Side-chain replacements in a nanobody against a DUF952 protein

The target is a DUF952 domain-containing protein from Actinomycetota.

Target sequence: MIWHIALKTDWVDAQAVGDYCVSTRGMTLDEVGYIHCSKPEQIEGVAERFYSDLSELLLLEIDPDLVDADIIDEPPAPGVEELFAHIYGPLPIAAVRSVRQWTKSETGWQLPDQGPESAAALSEPFSA

Starting nanobody, numbered sequentially rather than by an antibody scheme: EVQLVESGGGLVQAGGSLRLSCVASGISIGYRTLAWYRQPPGNERDWVATILGRDEYYADSVKGRFTVSRDNAKNTLYLQMNSLEPEDTATYYCWDVHIDIWGQGTLVTVSS

In silico complex, binder last:
Amino acid sequence: MIWHIALKTDWVDAQAVGDYCVSTRGMTLDEVGYIHCSKPEQIEGVAERFYSDLSELLLLEIDPDLVDADIIDEPPAPGVEELFAHIYGPLPIAAVRSVRQWTKSETGWQLPDQGPESAAALSEPFSA
Amino acid sequence: EVQLVESGGGLVQAGGSLRLSCVASGISIGYRTLAWYRQPPGNERDWVATILGRDEYYADSVKGRFTVSRDNAKNTLYLQMNSLEPEDTATYYCWDVHIDIWGQGTLVTVSS
Repeated sequence: MIWHIALKTDWVDAQAVGDYCVSTRGMTLDEVGYIHCSKPEQIEGVAERFYSDLSELLLLEIDPDLVDADIIDEPPAPGVEELFAHIYGPLPIAAVRSVRQWTKSETGWQLPDQGPESAAALSEPFSA
Repeated sequence: EVQLVESGGGLVQAGGSLRLSCVASGISIGYRTLAWYRQPPGNERDWVATILGRDEYYADSVKGRFTVSRDNAKNTLYLQMNSLEPEDTATYYCWDVHIDIWGQGTLVTVSS
């Protein structure tokens, strides 16, 4: 499973359309060319780097087998060796297995020791 | 529209220092990935430094001499260049990694 850090408003908008098309906060799939995704162990680092000003996020659990677009593991920028999964096309909301609420703690963005799967799920993730 | 505008280049003696600025408009740089590149005269653009959120990455040739930073209130990316050498002579560009937007560049000339 791969994961995406989402803003609530972007996820709500995607549900109305059927596809999620946000690359990372404030940037669209069309502008960037891909949707930035994370492995479970990368999620805390991404939140600390890019979302330190926020206190609430959503975690989208993505089934890569349900994504039609290419998924490529690659560095996000020059000089960075760490690889992140990039989805080169729209993310169908049907490929999102679960949506989890993530609240920033007093010590920062931390997940339960069991990973993002242990974050609180939304009460009704989707009805198709 | 999205624009990046570099400034702060000029002529400096070897061993000197300069601070380059890249002012962004049309985007907020606070949590974006941005990079500095340089193009020496007659050569291709070379990567210099990357700022990835709060993390900093440097080319080996500039480690310990150059520092990348940002000021979110001024929407400005900086490159502090210390202990400058003649081989640092280049046009310096800032680049937005996400949307592939470059500034116009600012020329740095380091005299021996």

Nothing here rests on binding measurements; every structure and outcome is a computed prediction.

The starting nanobody serves as the template, the best design so far. In its CDR2 loop, L52 rests against target R49 and F50, which G53 only grazes. If I introduce L52R/G53H, does predicted binding go down?

Result: Yes, it drops sharply. Binder R52 reaches target F50, P76 and F84 but lies near the positive R49. Binder H53 hydrogen-bonds to the backbone of that arginine, and binder Y31 loses target D53. Charge repulsion may contribute, though neither replacement is tested alone.

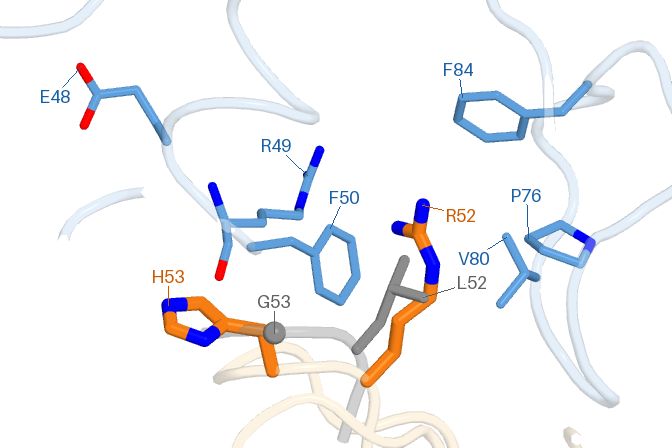
L52R/G53H near target R49, F50, P76 and F84, with old side chains gray, new ones orange and target residues blue. Here and below, any dashes link polar atoms that lie close in one sampled model; the discussion ignores those that don't recur across predictions.

In CDR1, binder R32 lies against target M27. How does R32K look for binding?

Result: Unremarkable, with predicted binding about unchanged, so the template keeps R32. Lysine retains the positive charge but only brushes target M27, suggesting that close contact here is worth little.

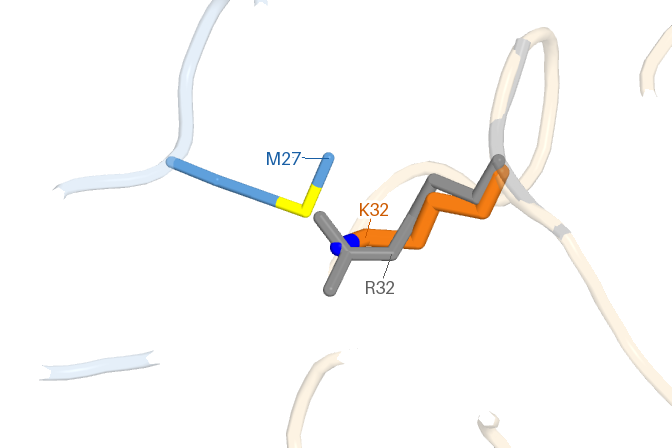
R32K beside target M27.

Binder T33 skims target F50 and A77, L52 meets target R49 and F50, Y57 covers target G79 and V80, and V97 in CDR3 touches target A77. Is T33L/L52E/Y57W/V97P likely to make the binder stickier?

Result: No, it is predicted to be far less sticky. The variant has no reliable modelled placement on the target, so contacts cannot explain the loss or single out a replacement.

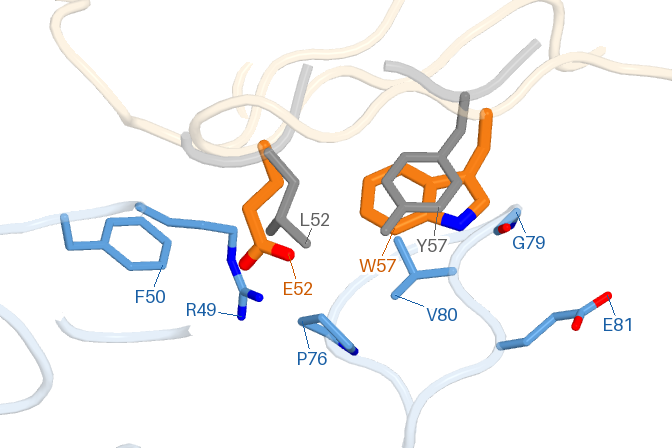
L52E and Y57W with target R49, F50, G79 and V80.

Binder L52 contacts target R49 and F50, while H98 in CDR3 contacts target M27. Can the L52E/H98L variant out-bind the template?

Result: No, it falls short in the prediction. Binder E52 keeps target F50 but forms no salt bridge with R49. Binder L98 adds target V32 and V97 adds target P78, while Y31 loses target R25. One plausible cost is putting a charge, which prefers water, against a phenyl ring, but H98L may share the blame.

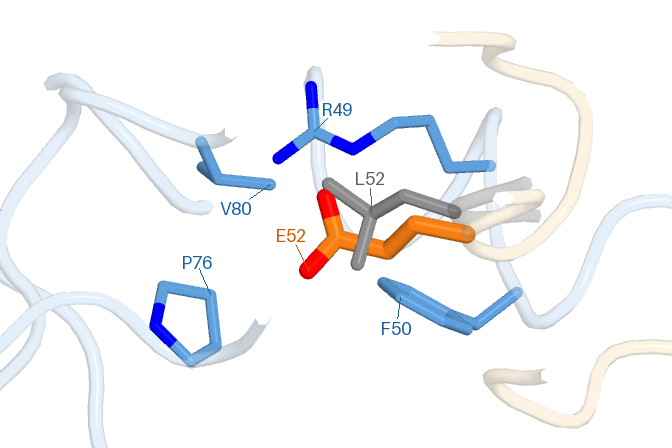
L52E with target R49, F50, P76 and V80.

Binder G53, having no side chain, makes only glancing contact with target R49 and F50. State whether G53I is favourable or unfavourable for binding.

Result: Strongly unfavourable, as computed. Isoleucine presses against both target residues and binder V97 gains target P78, yet binder L52 loses target R49 and Y31 loses target D53. The added bulk probably displaces its neighbours, or the loop may need glycine's backbone freedom.

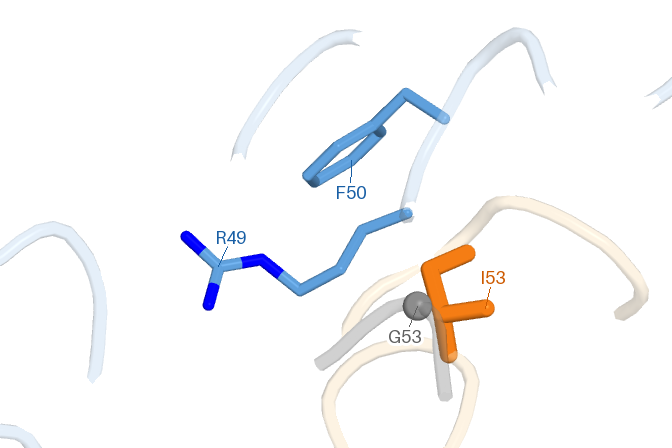
G53I beside target R49 and F50.

The template still has L52 against target R49 and F50. If I introduce L52F, does predicted binding go down?

Result: No, it goes up, and this variant becomes the template. Binder F52 keeps both contacts and extends to target P76, V80 and F84. The larger, uncharged ring seems to fill this mostly hydrophobic pocket more completely than leucine does.

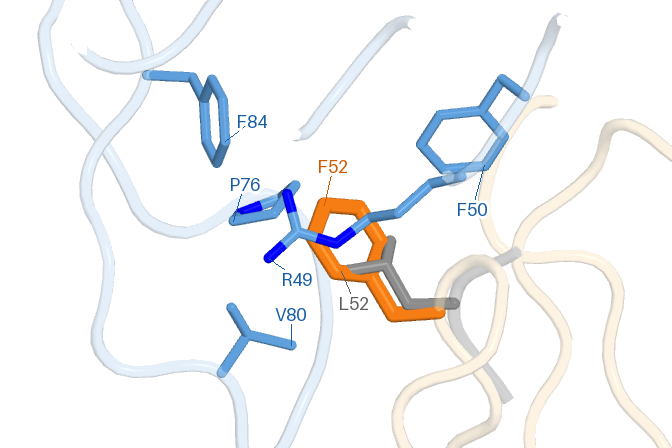
L52F among target R49, F50, P76, V80 and F84.

Binder L34, in CDR1, has no lasting contact with the target. How does L34F look for binding?

Result: Unremarkable; predicted binding holds steady and the template keeps L34. The new ring does not engage the target either. Binder R54 and D55 settle against target R49, with no evident benefit.

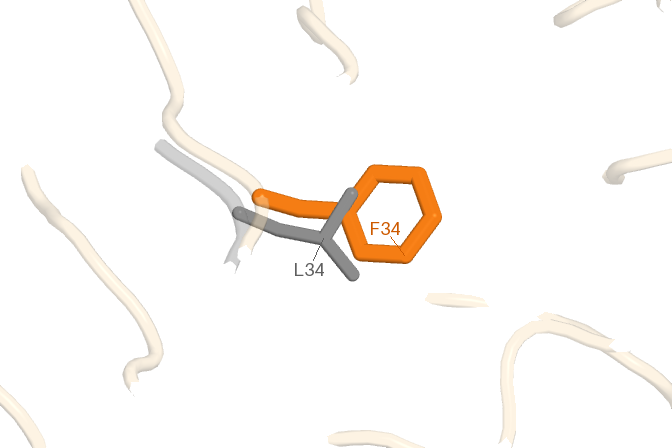
L34F, with no target residue close enough to be drawn.

Binder Y31 touches target R25 and D53, now with a hydrogen bond to the latter. Binder R32 meets target M27, Y57 covers target G79 and V80, and I99 meets target E31. Is Y31F/R32Y/Y57Q/I99L likely to make the binder stickier?

Result: No, it is expected to be less sticky. Binder F31 lacks the hydroxyl for that hydrogen bond, and Q57 gives up target V80. Binder Y32 retains target M27, which L99 now reaches too. Either lost interaction could matter, but their effects cannot be separated.

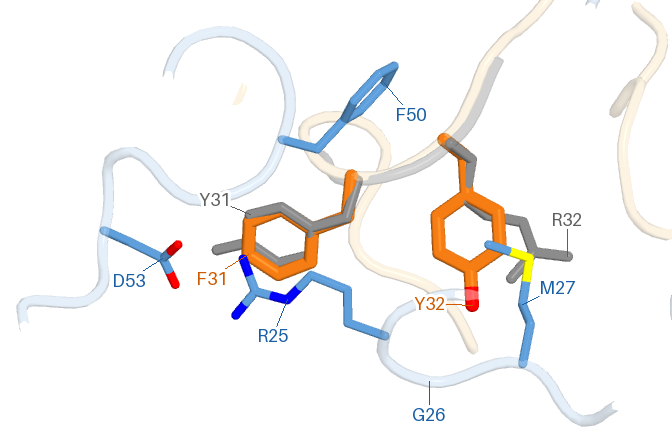
Y31F and R32Y with target R25, M27 and D53.

Binder Y31 engages target R25 and D53, F52 fills the pocket around target F50, G53 sits at its edge, and H98 touches target M27. Can the Y31L/F52I/G53M/H98W variant out-bind the template?

Result: No, its computed binding is weaker. Binder L31 loses target D53, and I52 loses target P76, V80 and F84. Binder M53 leans on target R49 and F50, W98 shifts to target V32 and Y34, and Y57 hydrogen-bonds to target R49. These gains apparently cannot offset some mix of an emptier pocket, a lost bond and bulk at position 53.

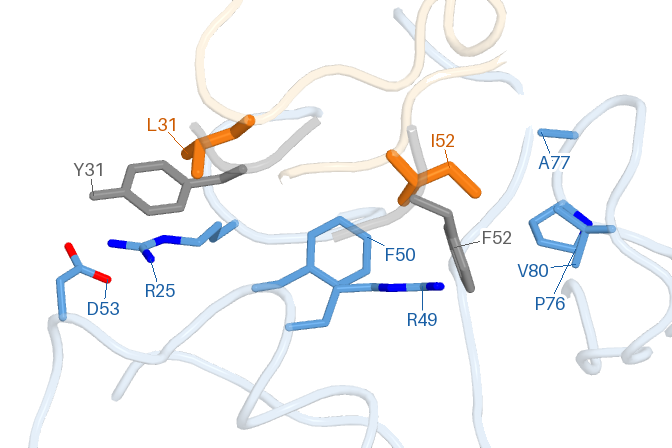
F52I and Y31L with target R25, R49, F50, D53 and P76.

Binder G53 grazes target R49 and F50, and D55 forms a salt bridge with that arginine. Binder Y57 lies over target G79 and V80, and I99 against target E31. State whether G53Y/D55E/Y57F/I99M is favourable or unfavourable for binding.

Result: Unfavourable, by a large predicted margin. Binder E55, F57 and M99 preserve the old contacts, while Y53 rests on target R49 and F50 and hydrogen-bonds to target S52. Binder Y31 again stops resting on target D53. The resemblance to G53I makes position 53 the likeliest cause.

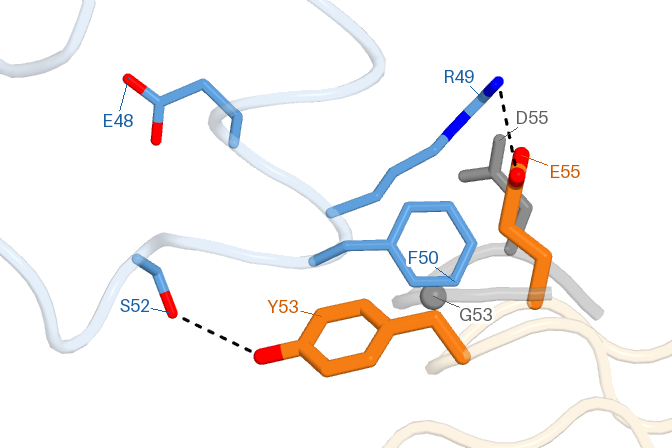
G53Y and D55E with target R49, F50 and S52.

Binder R32 and H98 both touch target M27, whereas E56 in CDR2 and D100 in CDR3 have no stable partner on the target. If I introduce R32K/E56P/H98D/D100S, does predicted binding go down?

Result: No, it goes up, and all four replacements enter the template. Binder K32 only brushes target M27 and F50, D98 keeps target M27, and V97 gains target P78. Binder P56 and S100 stay off the interface. Proline might stiffen CDR2 helpfully, but the contacts explain little and no single replacement can be credited.

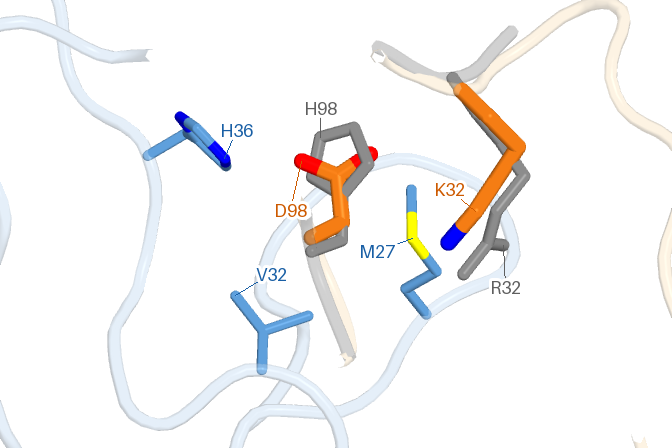
H98D and R32K with target M27, V32 and H36.

Binder D98 now sits against target M27. How does D98N look for binding?

Result: Unremarkable, with modelled binding much the same, so D98 stays. Asparagine is similar in size and makes the same contact, which suggests that the negative charge is dispensable in this template.

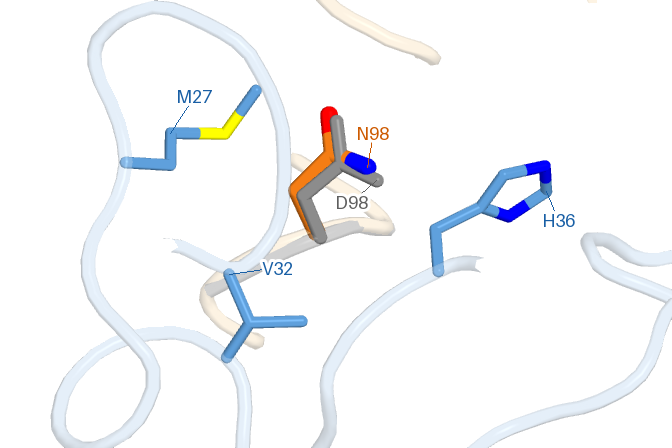
D98N near target M27, V32 and H36.

Binder G53 still skims target R49 and F50, and D55 pairs with the charge of that arginine. Is G53W/D55Y likely to make the binder stickier?

Result: No, it is predicted to be much less sticky. Binder W53 lies against target R49, but Y55 finds no steady partner and the salt bridge disappears. Losing both the glycine and the charge pair plausibly accounts for the fall, in unknown proportions.

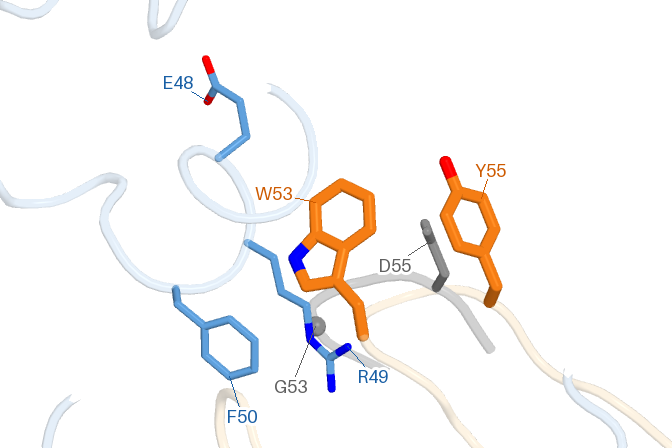
G53W/D55Y with target E48, R49 and F50.

Binder L34 remains off the interface, while R54 in CDR2 hydrogen-bonds to target S52. Can the L34F/R54G variant out-bind the template?

Result: Yes, it is predicted to, and both replacements are carried forward. Binder F34 makes no steady target contact, and G54 trades the hydrogen bond for a faint touch on target R49. Farther away, binder D98 gains target V32 and a hydrogen bond to target H36. A more pliable CDR2 may let the nanobody seat differently. The earlier neutrality of L34F points toward R54G, but the template has since changed and the two may cooperate.

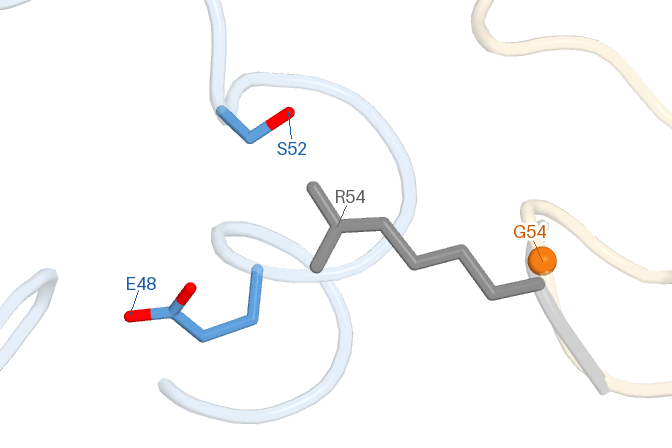
R54G near target E48 and S52.

In CDR3, binder V97 rests on target A77 and P78, and I99 on target M27 and E31. State whether V97Y/I99V is favourable or unfavourable for binding.

Result: Very unfavourable in the prediction. Binder Y97 keeps its partners, but the shorter V99 loses target M27 and scarcely reaches E31. Binder Y37 and W95 both lose target P78, and D98 loses target V32. Tyrosine may wedge the surfaces apart while valine leaves a gap.

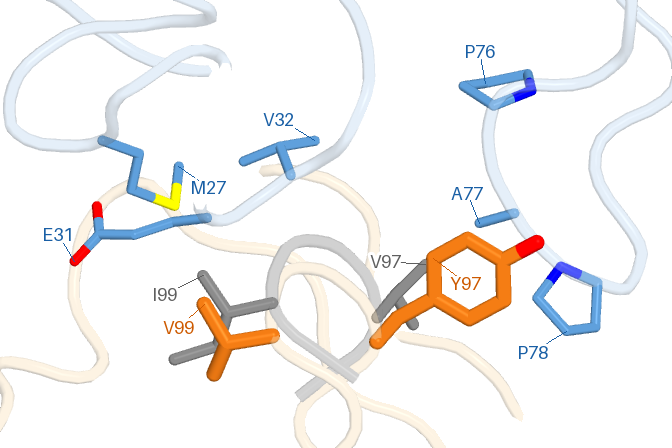
V97Y/I99V with target M27, E31, A77 and P78.

Binder G30 in CDR1 has no steady target contact, K32 touches target M27, and F52 occupies the pocket around target F50. Binder D98 meets target M27 and V32 and hydrogen-bonds to target H36. If I introduce G30K/K32R/F52W/D98N, does predicted binding go down?

Result: No, it holds about steady, and the template is unchanged. Binder K30 finds no partner, while R32 and W52 preserve their predecessors' contacts. Binder N98 keeps only target M27, which I99 loses. The pocket appears to accept another aromatic ring, although gains and losses could be cancelling.

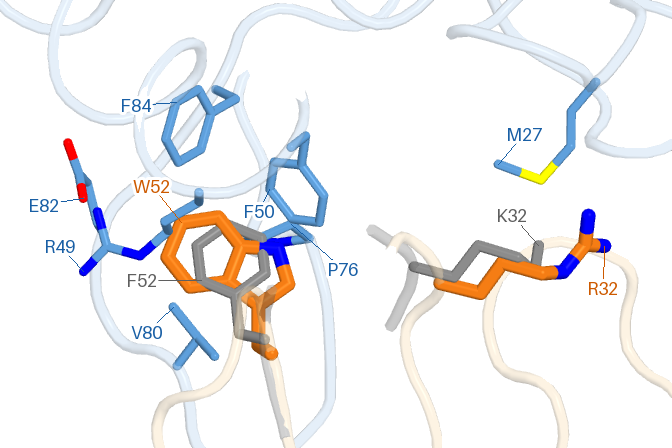
F52W and K32R with target M27, R49, F50, V80 and F84.

The best design overall carries R32K/L34F/L52F/R54G/E56P/H98D/D100S. Its interface is modelled with confidence, and it is predicted to bind far better than the starting nanobody.

Final sequence: EVQLVESGGGLVQAGGSLRLSCVASGISIGYKTFAWYRQPPGNERDWVATIFGGDPYYADSVKGRFTVSRDNAKNTLYLQMNSLEPEDTATYYCWDVDISIWGQGTLVTVSS

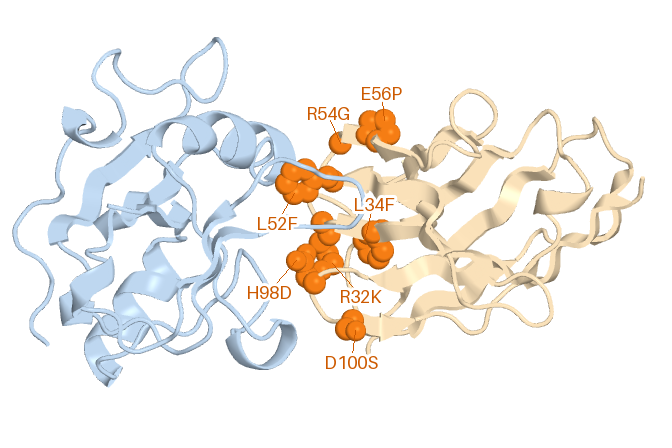
The final complex, with the target pale blue, the binder pale orange and side chains that differ from the start as orange spheres.

Against this target, the predictions favour an aromatic side chain at binder position 52, filling the pocket of target R49, F50, P76, V80 and F84. Phenylalanine there is the only replacement that improves predicted binding on its own. Nearby, they favour glycine at 53 and an acidic residue at 55 to pair with target R49. Binder G54 and P56 belong to improved variants, though neither is tested alone.

The favoured design also cradles target P78 with binder Y37 and W47 from the framework, W95 and a compact V97, while binder T50 hydrogen-bonds to its backbone. It keeps tyrosine at 31 against target R25, F50 and D53, and at 57 over target G79 and V80. A small polar residue at 98 and isoleucine at 99 cover the patch around target M27, and position 32 accepts lysine or arginine.

The predictions argue most clearly against bulk at binder position 53, even when it adds contacts. Less certainly, since these replacements come only in combinations, they discourage a charge at 52, giving up the salt bridge at 55, and pairing a large ring at 97 with a shorter side chain at 99.